The starting design is a 90-residue minibinder that rests its third and fourth helices against strands and loops of a TOBE domain-containing protein from Actinokineospora xionganensis. All structures and binding outcomes here are computed, not measured.

Target sequence: AGFIGSPAMNLHAGTVAGDAVRLGGLDITLPRDTVAAIREQQLSTVTVGVRPESLTVVPSGAPDAFGVVVDLVEELGADALVHGHVAGENGDRLVIRVDGRTPPSLGQEVTVSVRDPEELHLFHPETGERLV

Starting design: SSSEEEEEAKEEIEEIIEGLSDGEIEEDVEKVIKILEILVEKLKNSDDPEAYRRLKNILEFLKRRRNDDPEFRRKILKQILEYLIKIMSQ

Folding the sequences together gives this model.
Amino acid sequence: AGFIGSPAMNLHAGTVAGDAVRLGGLDITLPRDTVAAIREQQLSTVTVGVRPESLTVVPSGAPDAFGVVVDLVEELGADALVHGHVAGENGDRLVIRVDGRTPPSLGQEVTVSVRDPEELHLFHPETGERLV
Amino acid sequence: SSSEEEEEAKEEIEEIIEGLSDGEIEEDVEKVIKILEILVEKLKNSDDPEAYRRLKNILEFLKRRRNDDPEFRRKILKQILEYLIKIMSQ
Repeated sequence: AGFIGSPAMNLHAGTVAGDAVRLGGLDITLPRDTVAAIREQQLSTVTVGVRPESLTVVPSGAPDAFGVVVDLVEELGADALVHGHVAGENGDRLVIRVDGRTPPSLGQEVTVSVRDPEELHLFHPETGERLV
Repeated sequence: SSSEEEEEAKEEIEEIIEGLSDGEIEEDVEKVIKILEILVEKLKNSDDPEAYRRLKNILEFLKRRRNDDPEFRRKILKQILEYLIKIMSQ
């Protein structure tokens, strides 16, 4: 990997409810095979992994998105890494990769979505084994 | 007065920036927290609710990270100080 942030996948505990997992206060509907894997192991909690490049800043008020407060902006040139925490809940830390030309400001709350739910990585909460 | 407090805060911020280095992060963080508390209180009743909210977010974040990794805290503190200098120079 040529990018120093690539190994730093965001890892969060996610609560399973039906065919969705809760991330940042948002219930994200999971792919069918992923739901089957969770049900096979009868898990109510999973570790959810998402790469910084799989998160995107979207306009305020966008559906299927959650709030993130900006804590630190690391400029990398054409890109920037936004370090933040989920607004309004447990304050989980996360890193988002954004276009370096228009990074958000320190202390700003931004609206963030998962670009594609299939880009989520799910792991067993105790063993760390990848579920799909 | 609040103008005198702001002038003292500017001077302290500049001194912290000039001396920012390894090993002394806890004292600097506490000084910046006090500065932020003053600025947040000043903005609480101002015409700029977005500035108030942003500074409040920064203050709460820094308080939350008082005992976090020193290297990460230095990076955060540097950005906070640069931001504060910018807004206080207007």

On binder helix 3, Arg54, Asn57 and Ile58 gather around target Val69, Leu106 and Gly107, while Phe61 lies against target Asp71. Binder Arg65 and the loop residue Asp68 both meet target Arg93. From helix 4, Phe72, Lys75 and Gln79 engage the target strand carrying Leu72, Val73 and Glu74. Each trial edits the best design so far, called the reference.

Following I58W in trial 1, predicted binding is greatly reduced. Binder Ile58 sits against target Leu106 and Gly107, and with tryptophan there the binder has no reliable placement. The indole ring is probably too bulky to fit so close to the target backbone.

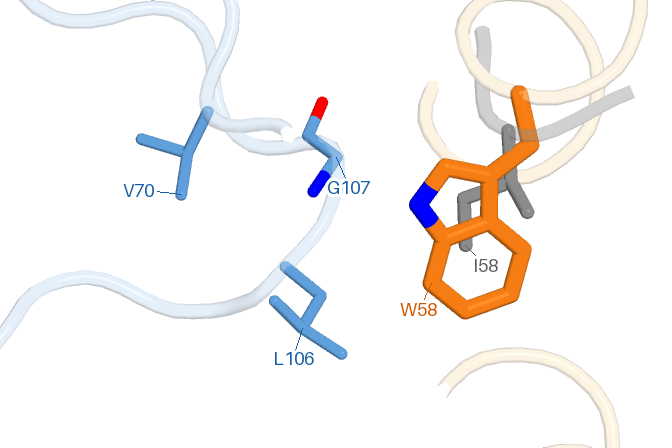
I58W beside target Val70, Leu106 and Gly107, with the old side chain gray, the new one orange and target residues blue. Here and below, any dashes link polar atoms that lie close in one sampled model; the description keeps to bonds found in a majority of the models.

Trial 2 is N57D; relative to the reference, modelled binding deteriorates sharply. Binder Asn57 touches target Val69 and hydrogen-bonds to the Gly107 backbone, whereas the variant's position is uncertain. Aspartate has a similar shape but carries a charge and lacks the amide NH2, so a hydrogen-bond donor may be needed here.

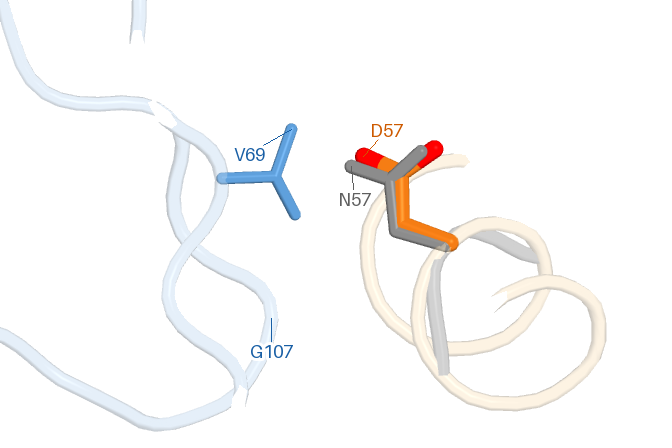
N57D, laid onto the earlier design's pose, with target Val69 and Gly107.

The K75F and Q79V variant of trial 3 is predicted to be a weaker binder than the reference. Binder Lys75 forms a salt bridge with target Glu74, and binder Gln79 hydrogen-bonds to the backbone of target Val73. Neither hydrophobic side chain can make those bonds, and no dependable arrangement emerges. Either edit could be responsible.

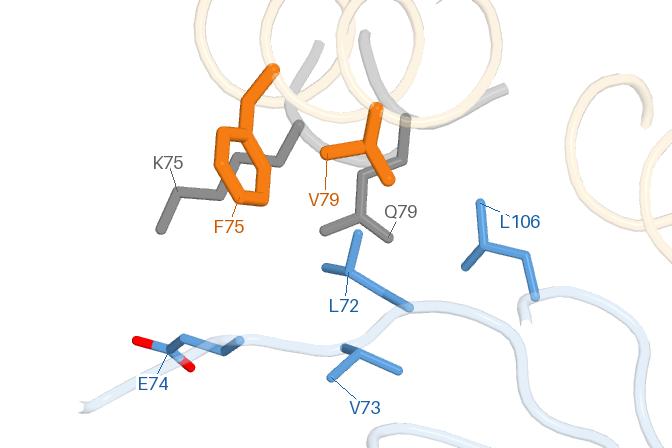
K75F and Q79V with target Leu72, Val73, Glu74 and Leu106.

After I80T in trial 4, the binder is expected to gain affinity over the reference. On helix 4, isoleucine and the smaller, more polar threonine both only graze target Leu106. Elsewhere, binder Phe72 gains contact with target His83, so the benefit may come indirectly from how the helix settles. I80T is carried forward.

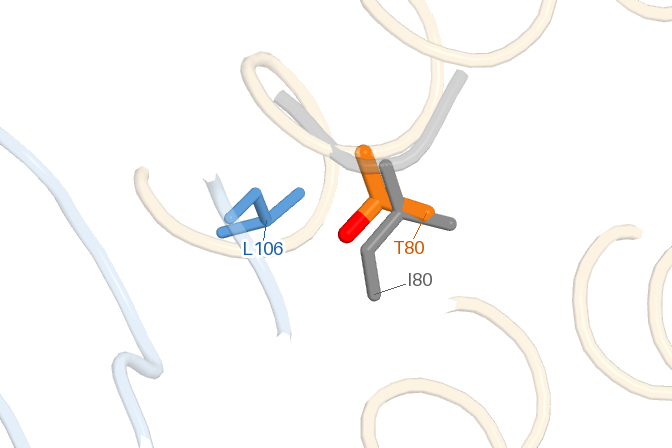
I80T next to target Leu106.

Applied to this new reference in trial 5, K75S disfavors computed binding. Binder Lys75 lies along target Leu72 and pairs with Glu74. Serine keeps no lasting contact, and the binder sits differently, which suggests that lysine's reach and charge help position helix 4.

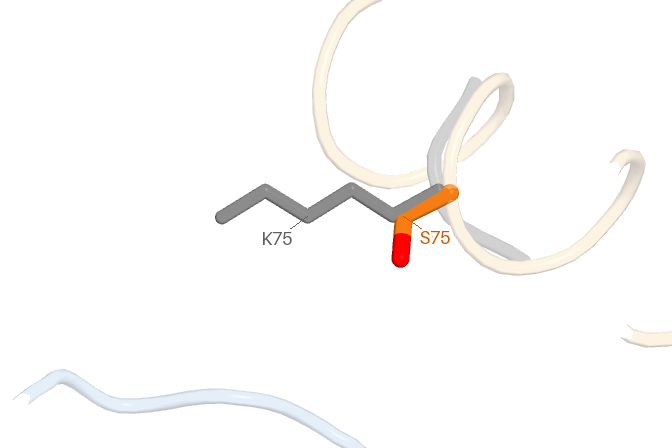
K75S, with the old binder laid onto the new pose and no target residue near enough to draw.

Trial 6 makes two edits, I58V and Q79V, and the predicted outcome is a steep decline in binding. One shortens the side chain against target Leu106 and Gly107, and the other removes the amide that bonds to target Val73. The complex is no longer well defined, and the two effects cannot be separated.

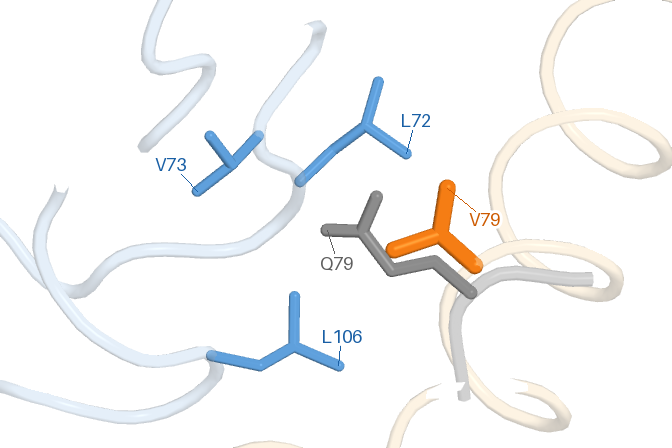
Q79V with target Leu72, Val73 and Leu106.

Following F72E in trial 7, modelled binding is reduced. Binder Phe72 rests on target Leu72 and His83, while glutamate instead forms a salt bridge with target Arg93. The new charge pair apparently does not repay the lost aromatic packing.

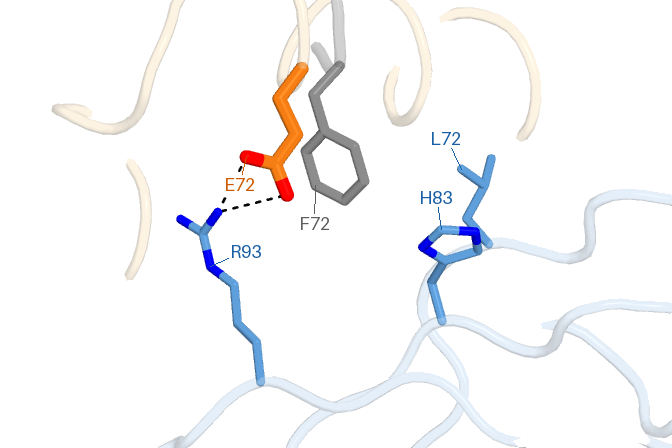
F72E among target Leu72, His83 and Arg93.

Trial 8 is F72V; against the reference, predicted binding deteriorates severely, and the binder finds no convincing seat. Valine is hydrophobic, but probably too short to span target Leu72 and His83 as the ring does, and it offers no salt bridge in exchange.

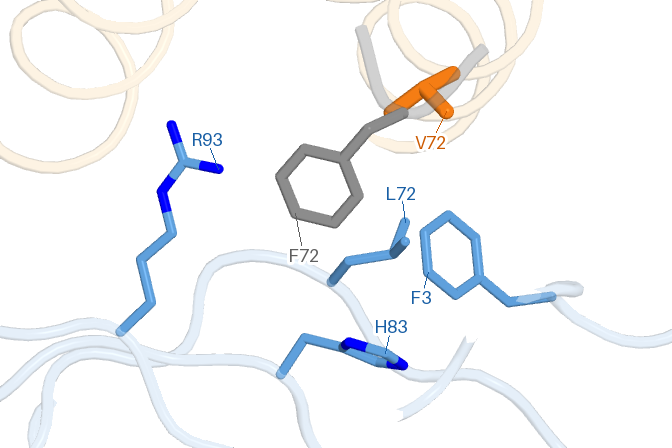
F72V with target Phe3, Leu72, His83 and Arg93.

The F61Y and K75R variant of trial 9 is computed to bind more weakly than the reference. The binder shifts, so its ring at position 61 leaves target Asp71 for Leu72 and His83 and hydrogen-bonds to Glu74. Binder Arg75 only brushes target Glu75, losing lysine's packing and salt bridge. Keeping the positive charge does not preserve the arrangement here, though either edit may drive the move.

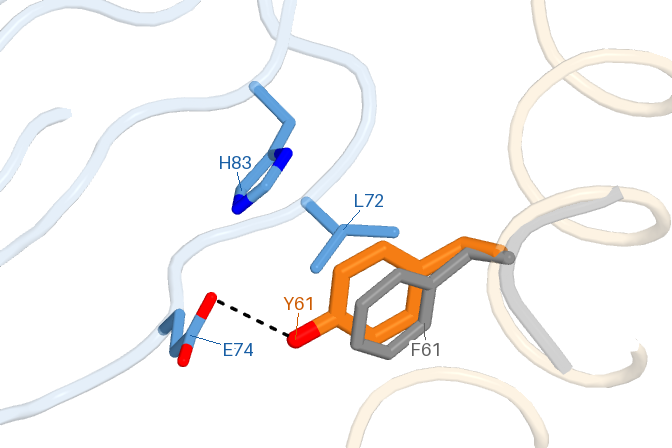
F61Y with target Leu72, Glu74 and His83, the old binder laid onto the new pose.

After I76V in trial 10, the binder shows a large predicted gain in affinity. This helix 4 residue contacts target Leu72 both before and after, so the contacts alone do not explain the gain. Trimming one carbon may let the helix fit more comfortably against the strand. I76V joins I80T in the reference.

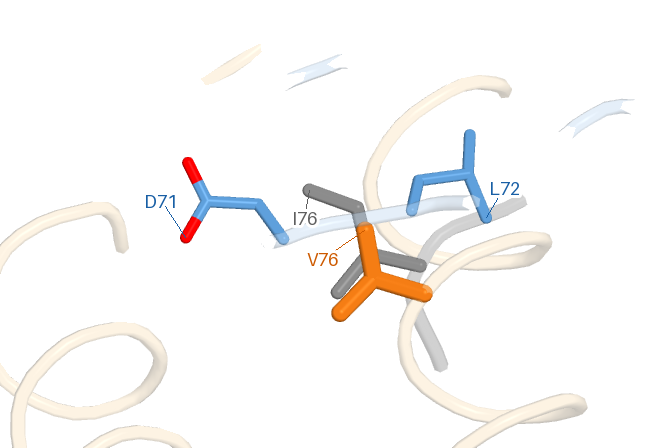
I76V beside target Asp71 and Leu72.

Applied to the reference in trial 11, S3G is neutral for computed binding. The position is on binder helix 1, where neither serine nor glycine holds a contact with the target. The edit is not kept.

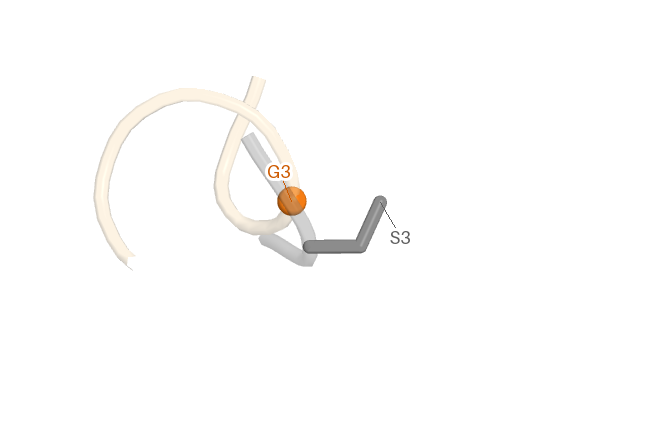
S3G, with no target residue close enough to show.

Trial 12 makes the edit R65L, and predicted binding is about the same. Binder Arg65 hydrogen-bonds to the backbone of target Gly91 but also presses against the like-charged target Arg93, which leucine hardly reaches. In the variant, binder Phe61 picks up target His85 and binder Arg64 picks up target Asn90. These contacts and the relief of repulsion may offset the lost bond. The reference stands.

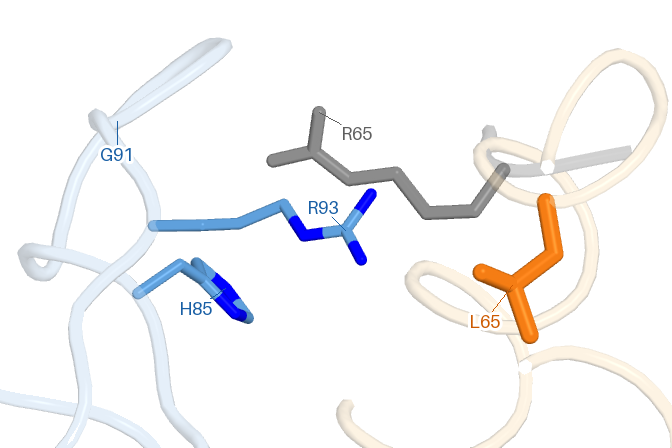
R65L near target His85, Gly91 and Arg93.

Following D68N in trial 13, modelled binding is essentially unaltered. The binder loop's salt bridge to target Arg93 becomes a hydrogen bond. That arginine also gains contact with binder Phe72 and no longer lies close to the charge of binder Arg65. The changes plausibly cancel, and Asp68 stays.

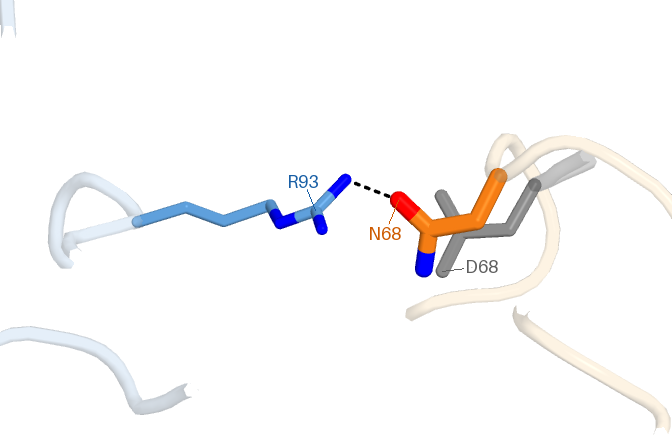
D68N with target Arg93.

Trial 14 combines R65M and M88L; relative to the reference, predicted binding improves. Binder Met65 only skims target Arg93, giving up both the charge conflict and the bond to target Gly91. Binder Arg64 takes over that bond and contacts target Asn90, though it now approaches Arg93 itself. Position 88 on helix 4 has no persistent target contact either way. The visible changes surround position 65, but neither edit is tested alone, so neither can take the credit. Both are carried forward.

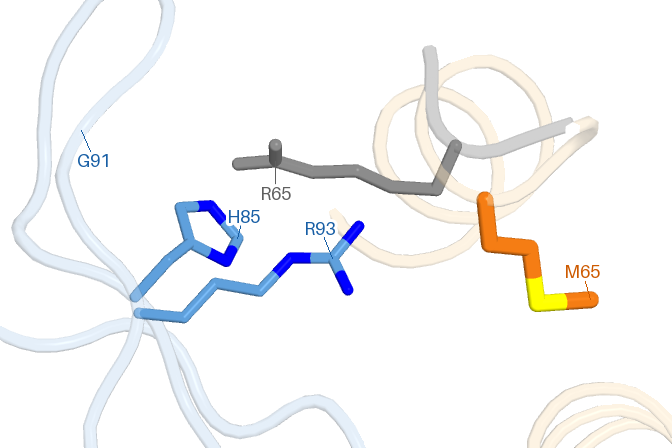
R65M near target His85, Gly91 and Arg93.

The I58R and Q79N variant of trial 15 is expected to be a far weaker binder than the reference, and it has no trustworthy placement. Arginine brings a long, charged side chain to the contact with target Leu106 and Gly107, while asparagine shortens the reach toward target Val73. Either could disrupt the interface.

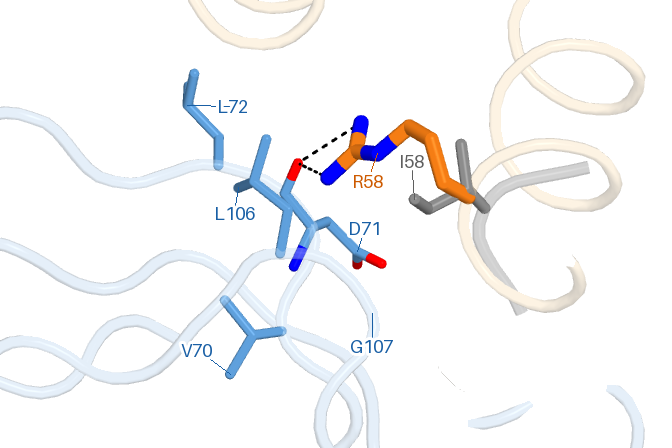
I58R with target Val70, Asp71, Leu72, Leu106 and Gly107.

After Q79N alone in trial 16, the binder shows a large loss in computed affinity. Binder Gln79 lies against target Leu72 and Val73 and bonds to the latter's backbone; with asparagine, the docking becomes uncertain. The amide remains but is one carbon closer to the helix, so reach appears to matter as well as chemistry.

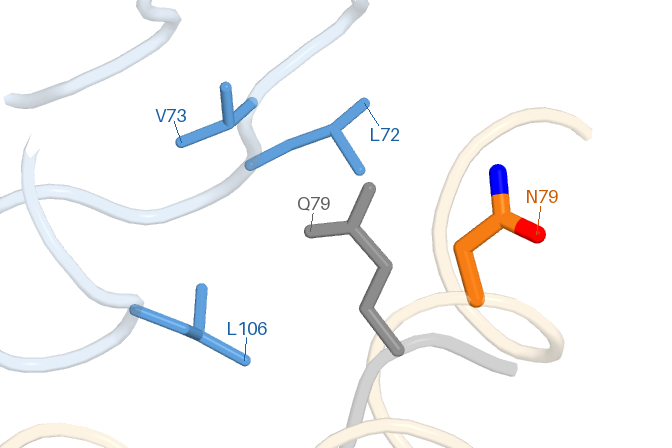
Q79N with target Leu72, Val73 and Leu106.

The best design is that of trial 14, which carries R65M, I76V, I80T and M88L and is predicted to bind far better than the start, with a confidently modelled interface.

Final design: SSSEEEEEAKEEIEEIIEGLSDGEIEEDVEKVIKILEILVEKLKNSDDPEAYRRLKNILEFLKRMRNDDPEFRRKVLKQTLEYLIKILSQ

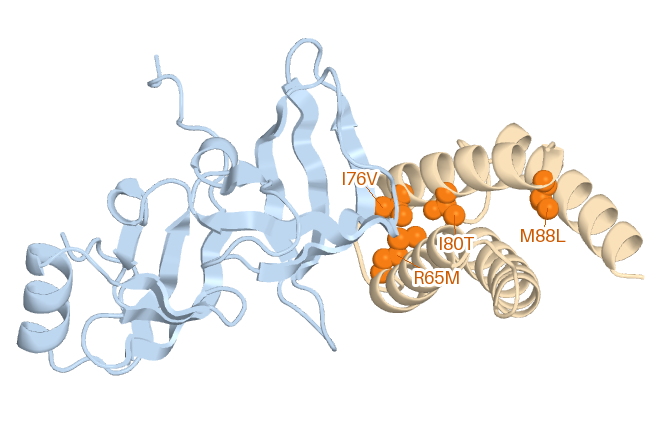
The final complex, with the target pale blue, the binder pale orange and the side chains changed by R65M, I76V, I80T and M88L as orange spheres.

The predictions favor a binder that bonds to the target backbone through two amides: Asn57 to target Gly107, and the longer Gln79 to target Val73. They favor a medium aliphatic side chain, Ile58, against target Leu106 and Gly107. Around target Leu72, they prefer the aromatic Phe72, the compact Val76, and Lys75 paired with target Glu74, with threonine over isoleucine at nearby binder position 80. The edge facing target Arg93 is more forgiving and accepts uncharged residues at binder position 65 or 68. The edits to avoid are a bulky ring at 58, an acid at 57, a shorter side chain at 79, and removal of the ring at 72 or the lysine at 75.